Designing a minibinder against a Nitrospinota carbonic anhydrase

The target is a carbonic anhydrase from Nitrospinota: MQRLIWITIFLMTFSLPAWAQESLDNAYCSDYHSARVKIVSDSSARKLTEASMTASGRSVIRINLGQLNELSNNARSFAVNFSCGRLVLGHLVKGAEDIYDHYDQVGNADCWAAGKLFYSGRIDKNGVTALEEEINQLNREQWSHFPGPVRVVALNDTCELKPLN

The starting minibinder: MLSPQKRRYHELRARIAALAAADEVDPEALAEVREDAKEALNEPHDDTDPDYFDFVRAVMGQPELLRRAR

Folding the sequences together gives this model.
């Protein structure tokens, strides 16, 4: 039957939407070995973003752009940078000793993501507060698609973000 | 009717609230709550369970408890 030929041709035309490419161009990430992180669109992924490593040890961020479209651009950028922060900080290589160590790693990745947005000038102090409020108001369904475990994000209290003037 | 897991979530939330409201935190009571919460967090669970959701946020909404674990 000839349907296999048509399936193959359909797969060869895959490309990212323009708004997805814009997001990826702004989400530069290098891991803890200074290697460029590969960003992959995956419409079957449960999470908006998720950091992982291939069997060969290459760092990857999987992005499902169909998730959490109702979030602000800053929250979506935070989610991408959270996954990057996990890779930059080596969490997937180190692993966690227990669940509390895992949540500590998650908190450190939150601060890395907030710092990336704050020190790059994408958000100011008021923007950090708005971002924290938006994430902490996510409901149960939204958390199932947001990167990392269900948590309370405390960016202002824990990340020591100081204006550079 | 609440399952044993859901009852543990509610009981742990109450113990966390009592520690957070105390003028002086009893170190032994804190250590017990931290270990019991750790066991409950490690159990298989439904990510969409509202009792799980509220429990995790109660644990994570008490930074003083988390910082003492570190």
């Amino acid at each position: 039957m000839q349907r296999l030929i048509w399936i193959t041709i359909f797969l060869m035309t895959f490309s990212l939407p323009a708004w997805a490419q814009e997001s990826l161009d702004n989400a530069y990430c290098s891991d803890y070995h200074s290697a460029r992180v590969k960003i992959v669109s995956d419409s079957s992924a449960r999470k908006l973003t998720e950091a992982s490593m291939t069997a060969s040890g290459r760092s990857v961020i999987r992005i499902n752009l169909g998730q959490l479209n109702e979030l602000s651009n800053n929250a979506r950028s935070f989610a991408v940078n959270f996954s990057c922060g996990r890779l930059v900080l080596g969490h997937l290589v180190k692993g966690a000793e227990d669940i509390y160590d895992h949540y500590d790693q998650v908190g450190n990745a939150d601060c890395w993501a907030a710092g990336k947005l704050f020190y790059s000038g994408r958000i100011d102090k008021n923007g950090v507060t708005a971002l924290e409020e938006e994430i902490n108001q996510l409901n149960r369904e939204q958390w199932s698609h947001f990167p990392g475990p269900v948590r309370v994000v405390a960016l202002n209290d824990t990340c020591e973000l100081k204006p550079l003037n | 009717m609440l399952s044993p897991q859901k009852r543990r979530y509610h009981e742990l939330r109450a113990r966390i609230a009592a520690l957070a409201a105390a003028d002086e935190v009893d170190p032994e009571a804190l250590a017990e709550v931290r270990e019991d919460a750790k066991e409950a967090l490690n159990e298989p669970h439904d990510d969409t369970d509202p009792d799980y959701f509220d429990f995790v946020r109660a644990v994570m909404g008490q930074p003083e408890l988390l910082r003492r674990a570190r």

All structures and outcomes here are computational predictions, and none has been confirmed by experiment.

The first design made the substitution K38R in the binder's second helix and was computed to be about neutral. With either positive side chain, the binder had no reliable placement on the target, so the starting sequence stayed as the current lead.

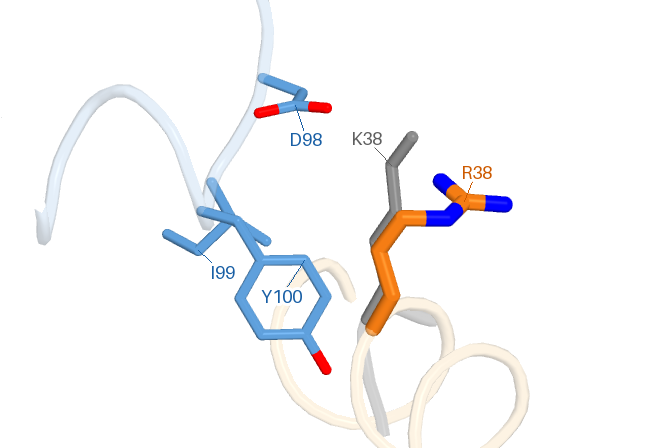
K38R near target D98, I99 and Y100, with the old side chain in gray, the new one in orange and target residues in blue. Throughout, dashed lines are the polar contacts of just the one model drawn; the description keeps to bonds found in a majority of the models.

P50E/F53R, in the third helix, was computed to be unfavorable. It put charges in place of a proline and an aromatic ring, but with no dependable pose before or after, contacts could not explain the decline.

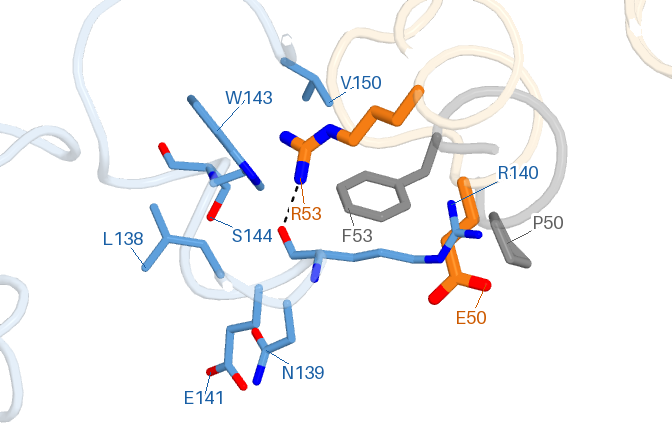
P50E/F53R with target N139, R140, W143 and V150.

For L66M, later in that helix, the computed effect was essentially nil. Trading a branched hydrophobic side chain for a more flexible one left the binder's placement unresolved.

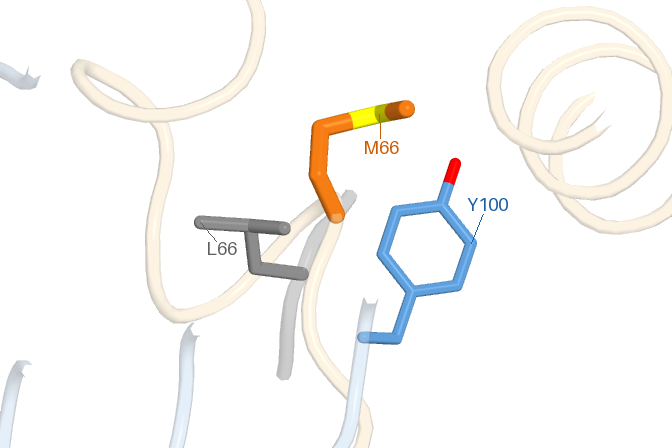
L66M with target Y100.

R57L/R70E came out unfavorable in the computation. It removed positive charges from the third helix and the binder's tail. The pose remained uncertain, and neither substitution could be singled out.

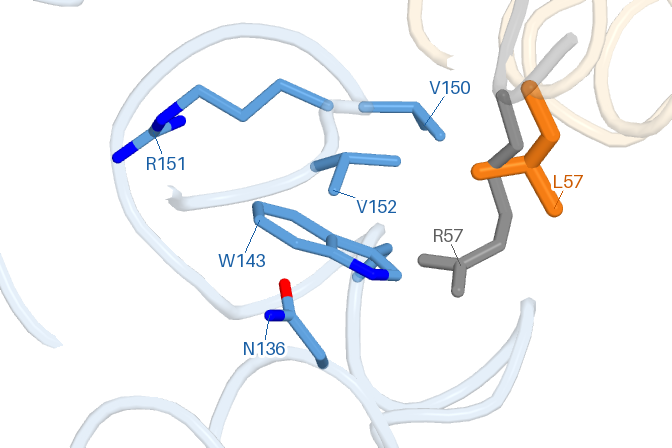
R57L with target N136, W143, V150, R151 and V152.

P63L was computed to be favorable and became the current lead. The binder now had a credible pose, in which its K38 formed a salt bridge with target D98 and lay against Y100, while its M60 rested on target Y100 and Y103. L63 itself only grazed Y100. Proline lacks the backbone NH that helical hydrogen bonding needs, so the gain may have come from a more regular third helix.

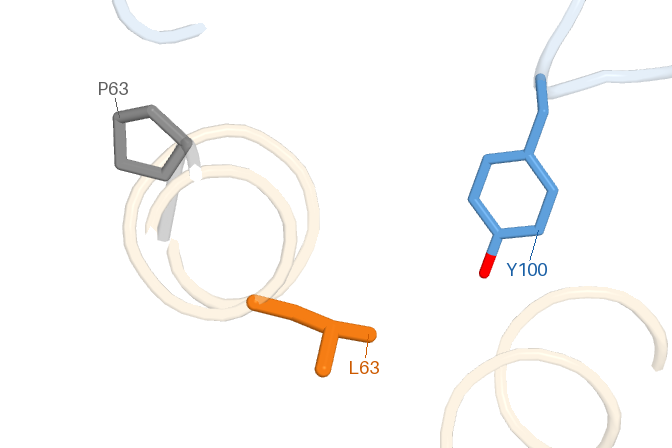
P63L with target Y100, the old binder laid onto the new pose.

K38I/M60F was computed to be strongly unfavorable, and the pose became uncertain again. Isoleucine could not keep the lysine's salt bridge to target D98, and a rigid phenylalanine may have fitted the target's tyrosines less well than a flexible methionine. Either change, or both, could have been responsible.

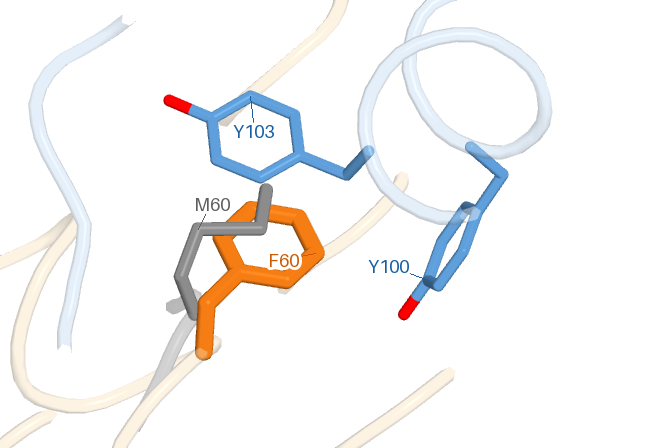
M60F with target Y100 and Y103.

On its own, M60E also produced a strongly unfavorable computed result. Methionine had lain against target Y100 and Y103, whereas the glutamate design found no reliable pose. Pressing a charge against those aromatic rings probably cost too much lost hydration.

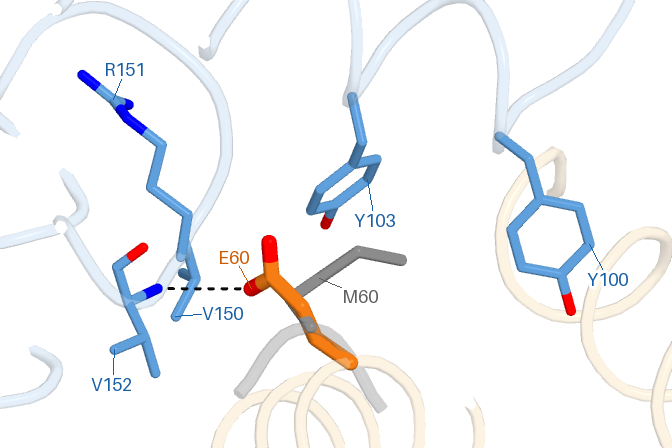
M60E with target Y100, Y103 and V150 through V152.

N42E, in the second helix, was computed to be strongly favorable and took over as the current lead. The asparagine had hardly reached target I99, but the glutamate packed against it and hydrogen bonded to its backbone. Binder L41 also came to rest on target Y100. The extra length of glutamate plausibly let this helix settle more closely against the target.

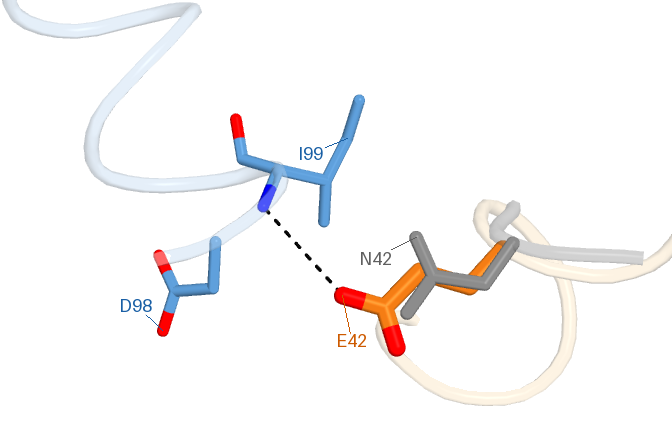
N42E with target D98 and I99.

The computation found R34L/F53R strongly unfavorable. Binder R34 had packed on target Y100 and shared a hydrogen bond with it involving the backbone, while binder F53 had nestled among target N139, R140, W143 and V150. No trustworthy pose survived. Replacing that ring with a positive charge beside R140 looks costly, though the loss of R34 could have mattered too.

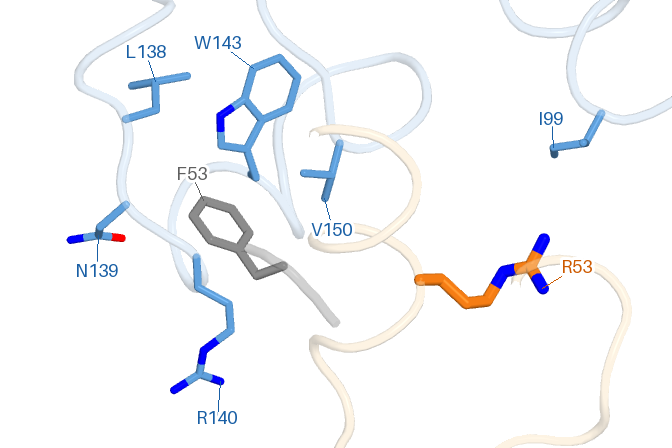
F53R with target N139, R140, W143 and V150, the variant laid onto the earlier design's pose.

R57L, now made alone, was computed to be strongly unfavorable. In the third helix, the arginine had hydrogen bonded to the backbone of target N136 and R151 and packed on V150 and V152. Leucine, with no side-chain donors, kept only the V150 contact. Elsewhere, binder K38 picked up target I99, but binder L41 left Y100 and binder T48 lost a backbone hydrogen bond with R140. The arginine seems to have anchored the wider interface.

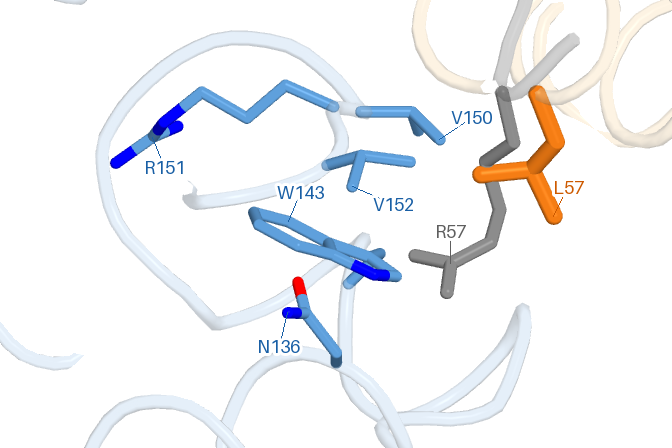
R57L with target N136, W143, V150, R151 and V152.

Next door, V56A was computed to be unfavorable. Alanine still touched target V150, as valine had, but binder L41 and E64 both lost their packing on target Y100. Gaining the K38 contact with target I99 and easing binder E64 away from the like-charged target D104 did not compensate. The smaller side chain may have let the helices shift.

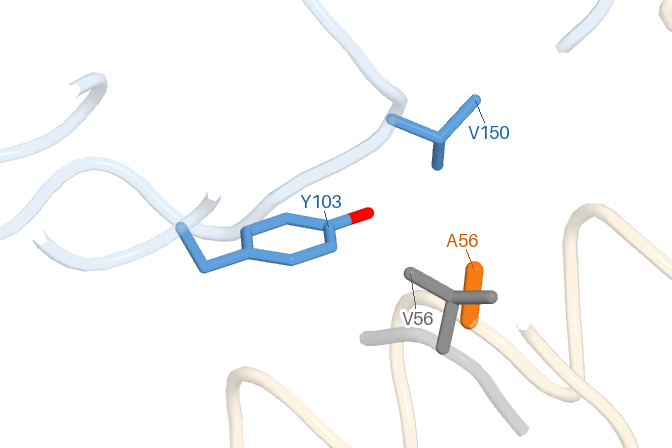
V56A with target Y103 and V150.

E42D/M60R had a strongly unfavorable computed effect, leaving no convincing pose. It shortened the acid that had reached target I99 and put a charge where methionine had met target Y100 and Y103. The latter echoed M60E, but this design could not separate the two substitutions.

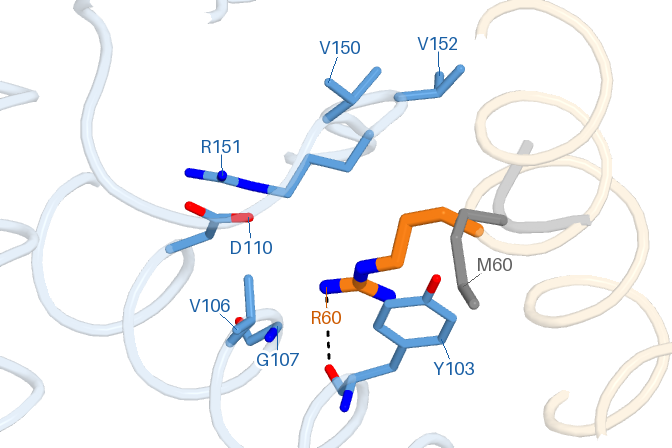
M60R with target Y103, D110 and V150 through V152.

R57Q was computed to be unfavorable. Glutamine kept the packing on target V150 and the hydrogen bond to the R151 backbone, but lost N136 and V152, and binder M60 slipped off target Y100. The setback was smaller than with leucine, which suggests that a polar donor recovered part of what arginine's long reach provided.

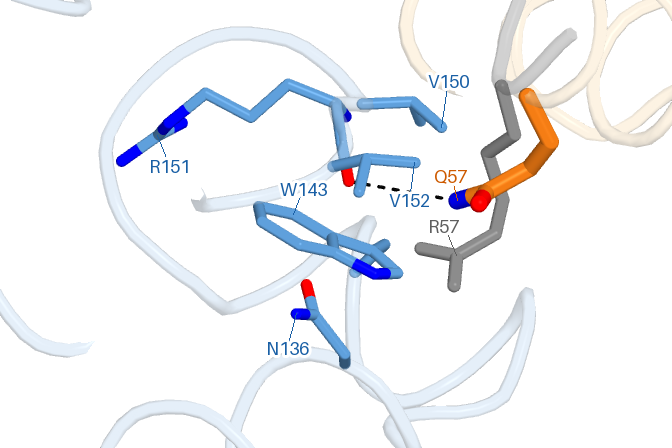
R57Q with target N136, W143, V150, R151 and V152.

With Q62Y, in the third helix, the computed outcome was unfavorable. Neither side chain made lasting contact with the target. Binder M60 lost its packing on target Y100, but the contacts did not reveal why.

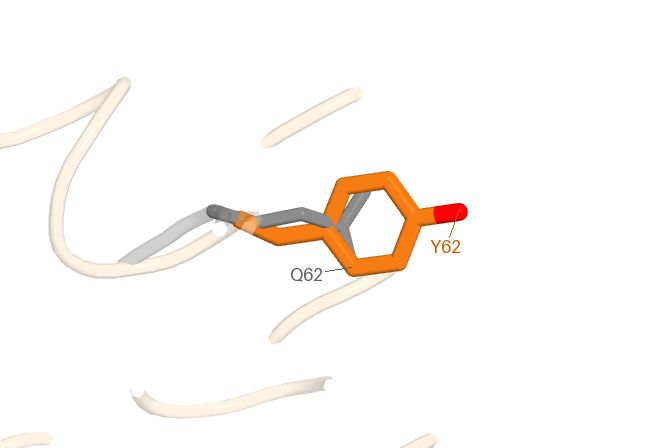
Q62Y, with no target residue close enough to be drawn.

M60G was computed to be strongly unfavorable. Where methionine had packed on target Y100 and Y103, glycine only brushed Y103, V150, R151 and V152. Binder L41 and E42 lost their packing on Y100 and I99, and binder R57 lost its bond to the R151 backbone. New contacts from binder E64 to target Y103 and a salt bridge from binder R67 to target D104 were not enough. As with the charged replacements, a hydrophobic filler appeared to be missing, and glycine may also have loosened the helix.

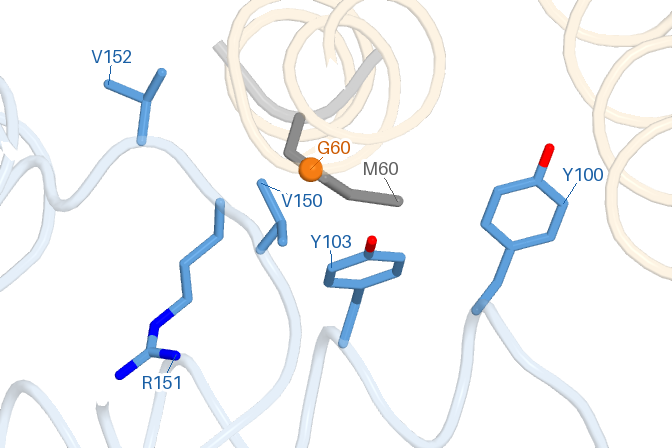
M60G with target Y100, Y103 and V150 through V152.

For K38V/L41A, the computed result was strongly unfavorable, and the binder could no longer be placed reliably. Lysine had supplied the salt bridge to target D98 along with packing and a backbone hydrogen bond at Y100, while leucine had covered I99 and Y100. The shorter side chains probably left this patch poorly covered, though their separate shares are unknown.

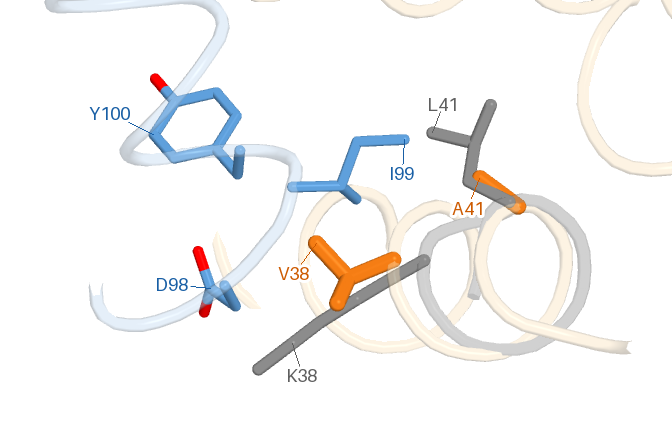
K38V/L41A with target D98, I99 and Y100.

R7Q/T48L was computed to be favorable and became the current lead. Position 7, in the first helix, stayed out of regular contact with the target. In the loop before the third helix, L48 kept the backbone hydrogen bond that threonine had made with target R140. The contacts therefore did not explain the gain, and neither substitution can claim it alone.

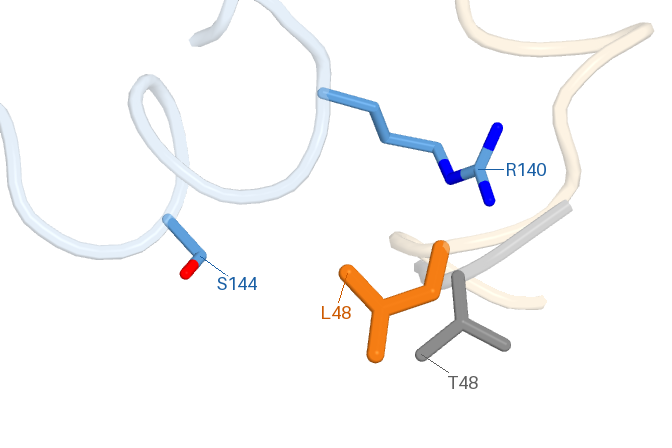
T48L with target R140 and S144.

That design, carrying R7Q/N42E/T48L/P63L, was the best overall, with a confidently predicted interface and a large computed improvement over the start: MLSPQKQRYHELRARIAALAAADEVDPEALAEVREDAKEALEEPHDDLDPDYFDFVRAVMGQLELLRRAR

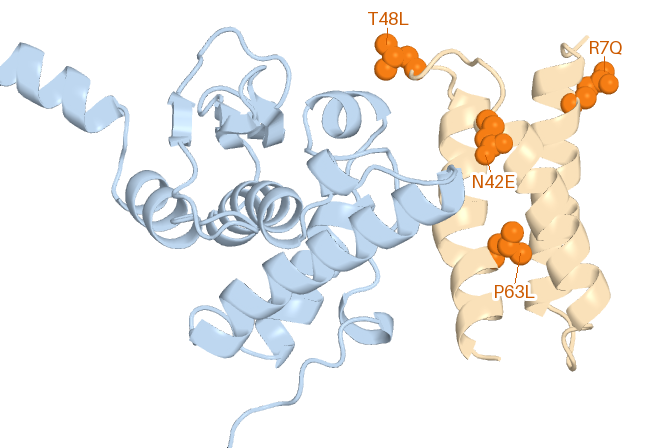
The whole final complex, with the target in pale blue, the binder in pale orange and side chains that differ from the start as orange spheres.

The predictions favor a binder that covers two patches on this target. At target D98, I99, Y100 and Y103, they favor methionine at binder position 60 against the tyrosines and glutamate at 42 against I99, although the glutamate's hydrogen bond was absent from the final model. Binder R34, L41 and the salt-bridging K38 complete this patch, but evidence for their importance comes only from paired substitutions.

At the other patch, around target R140, W143 and V150 through V152, the predictions favor arginine at binder position 57, able to donate hydrogen bonds to the N136 and R151 backbone, and valine over alanine at 56. The aromatic F53 sits here too, though it was never changed alone, and binder L48 and P50 meet R140. Farther along the third helix, leucine is preferred to proline at 63.

The changes to avoid for predicted binding are a charge or glycine at 60, shorter side chains at 56 or 57, and tyrosine at 62. Designs that replaced K38 or F53 in the docked binder also fared poorly, so both are best kept.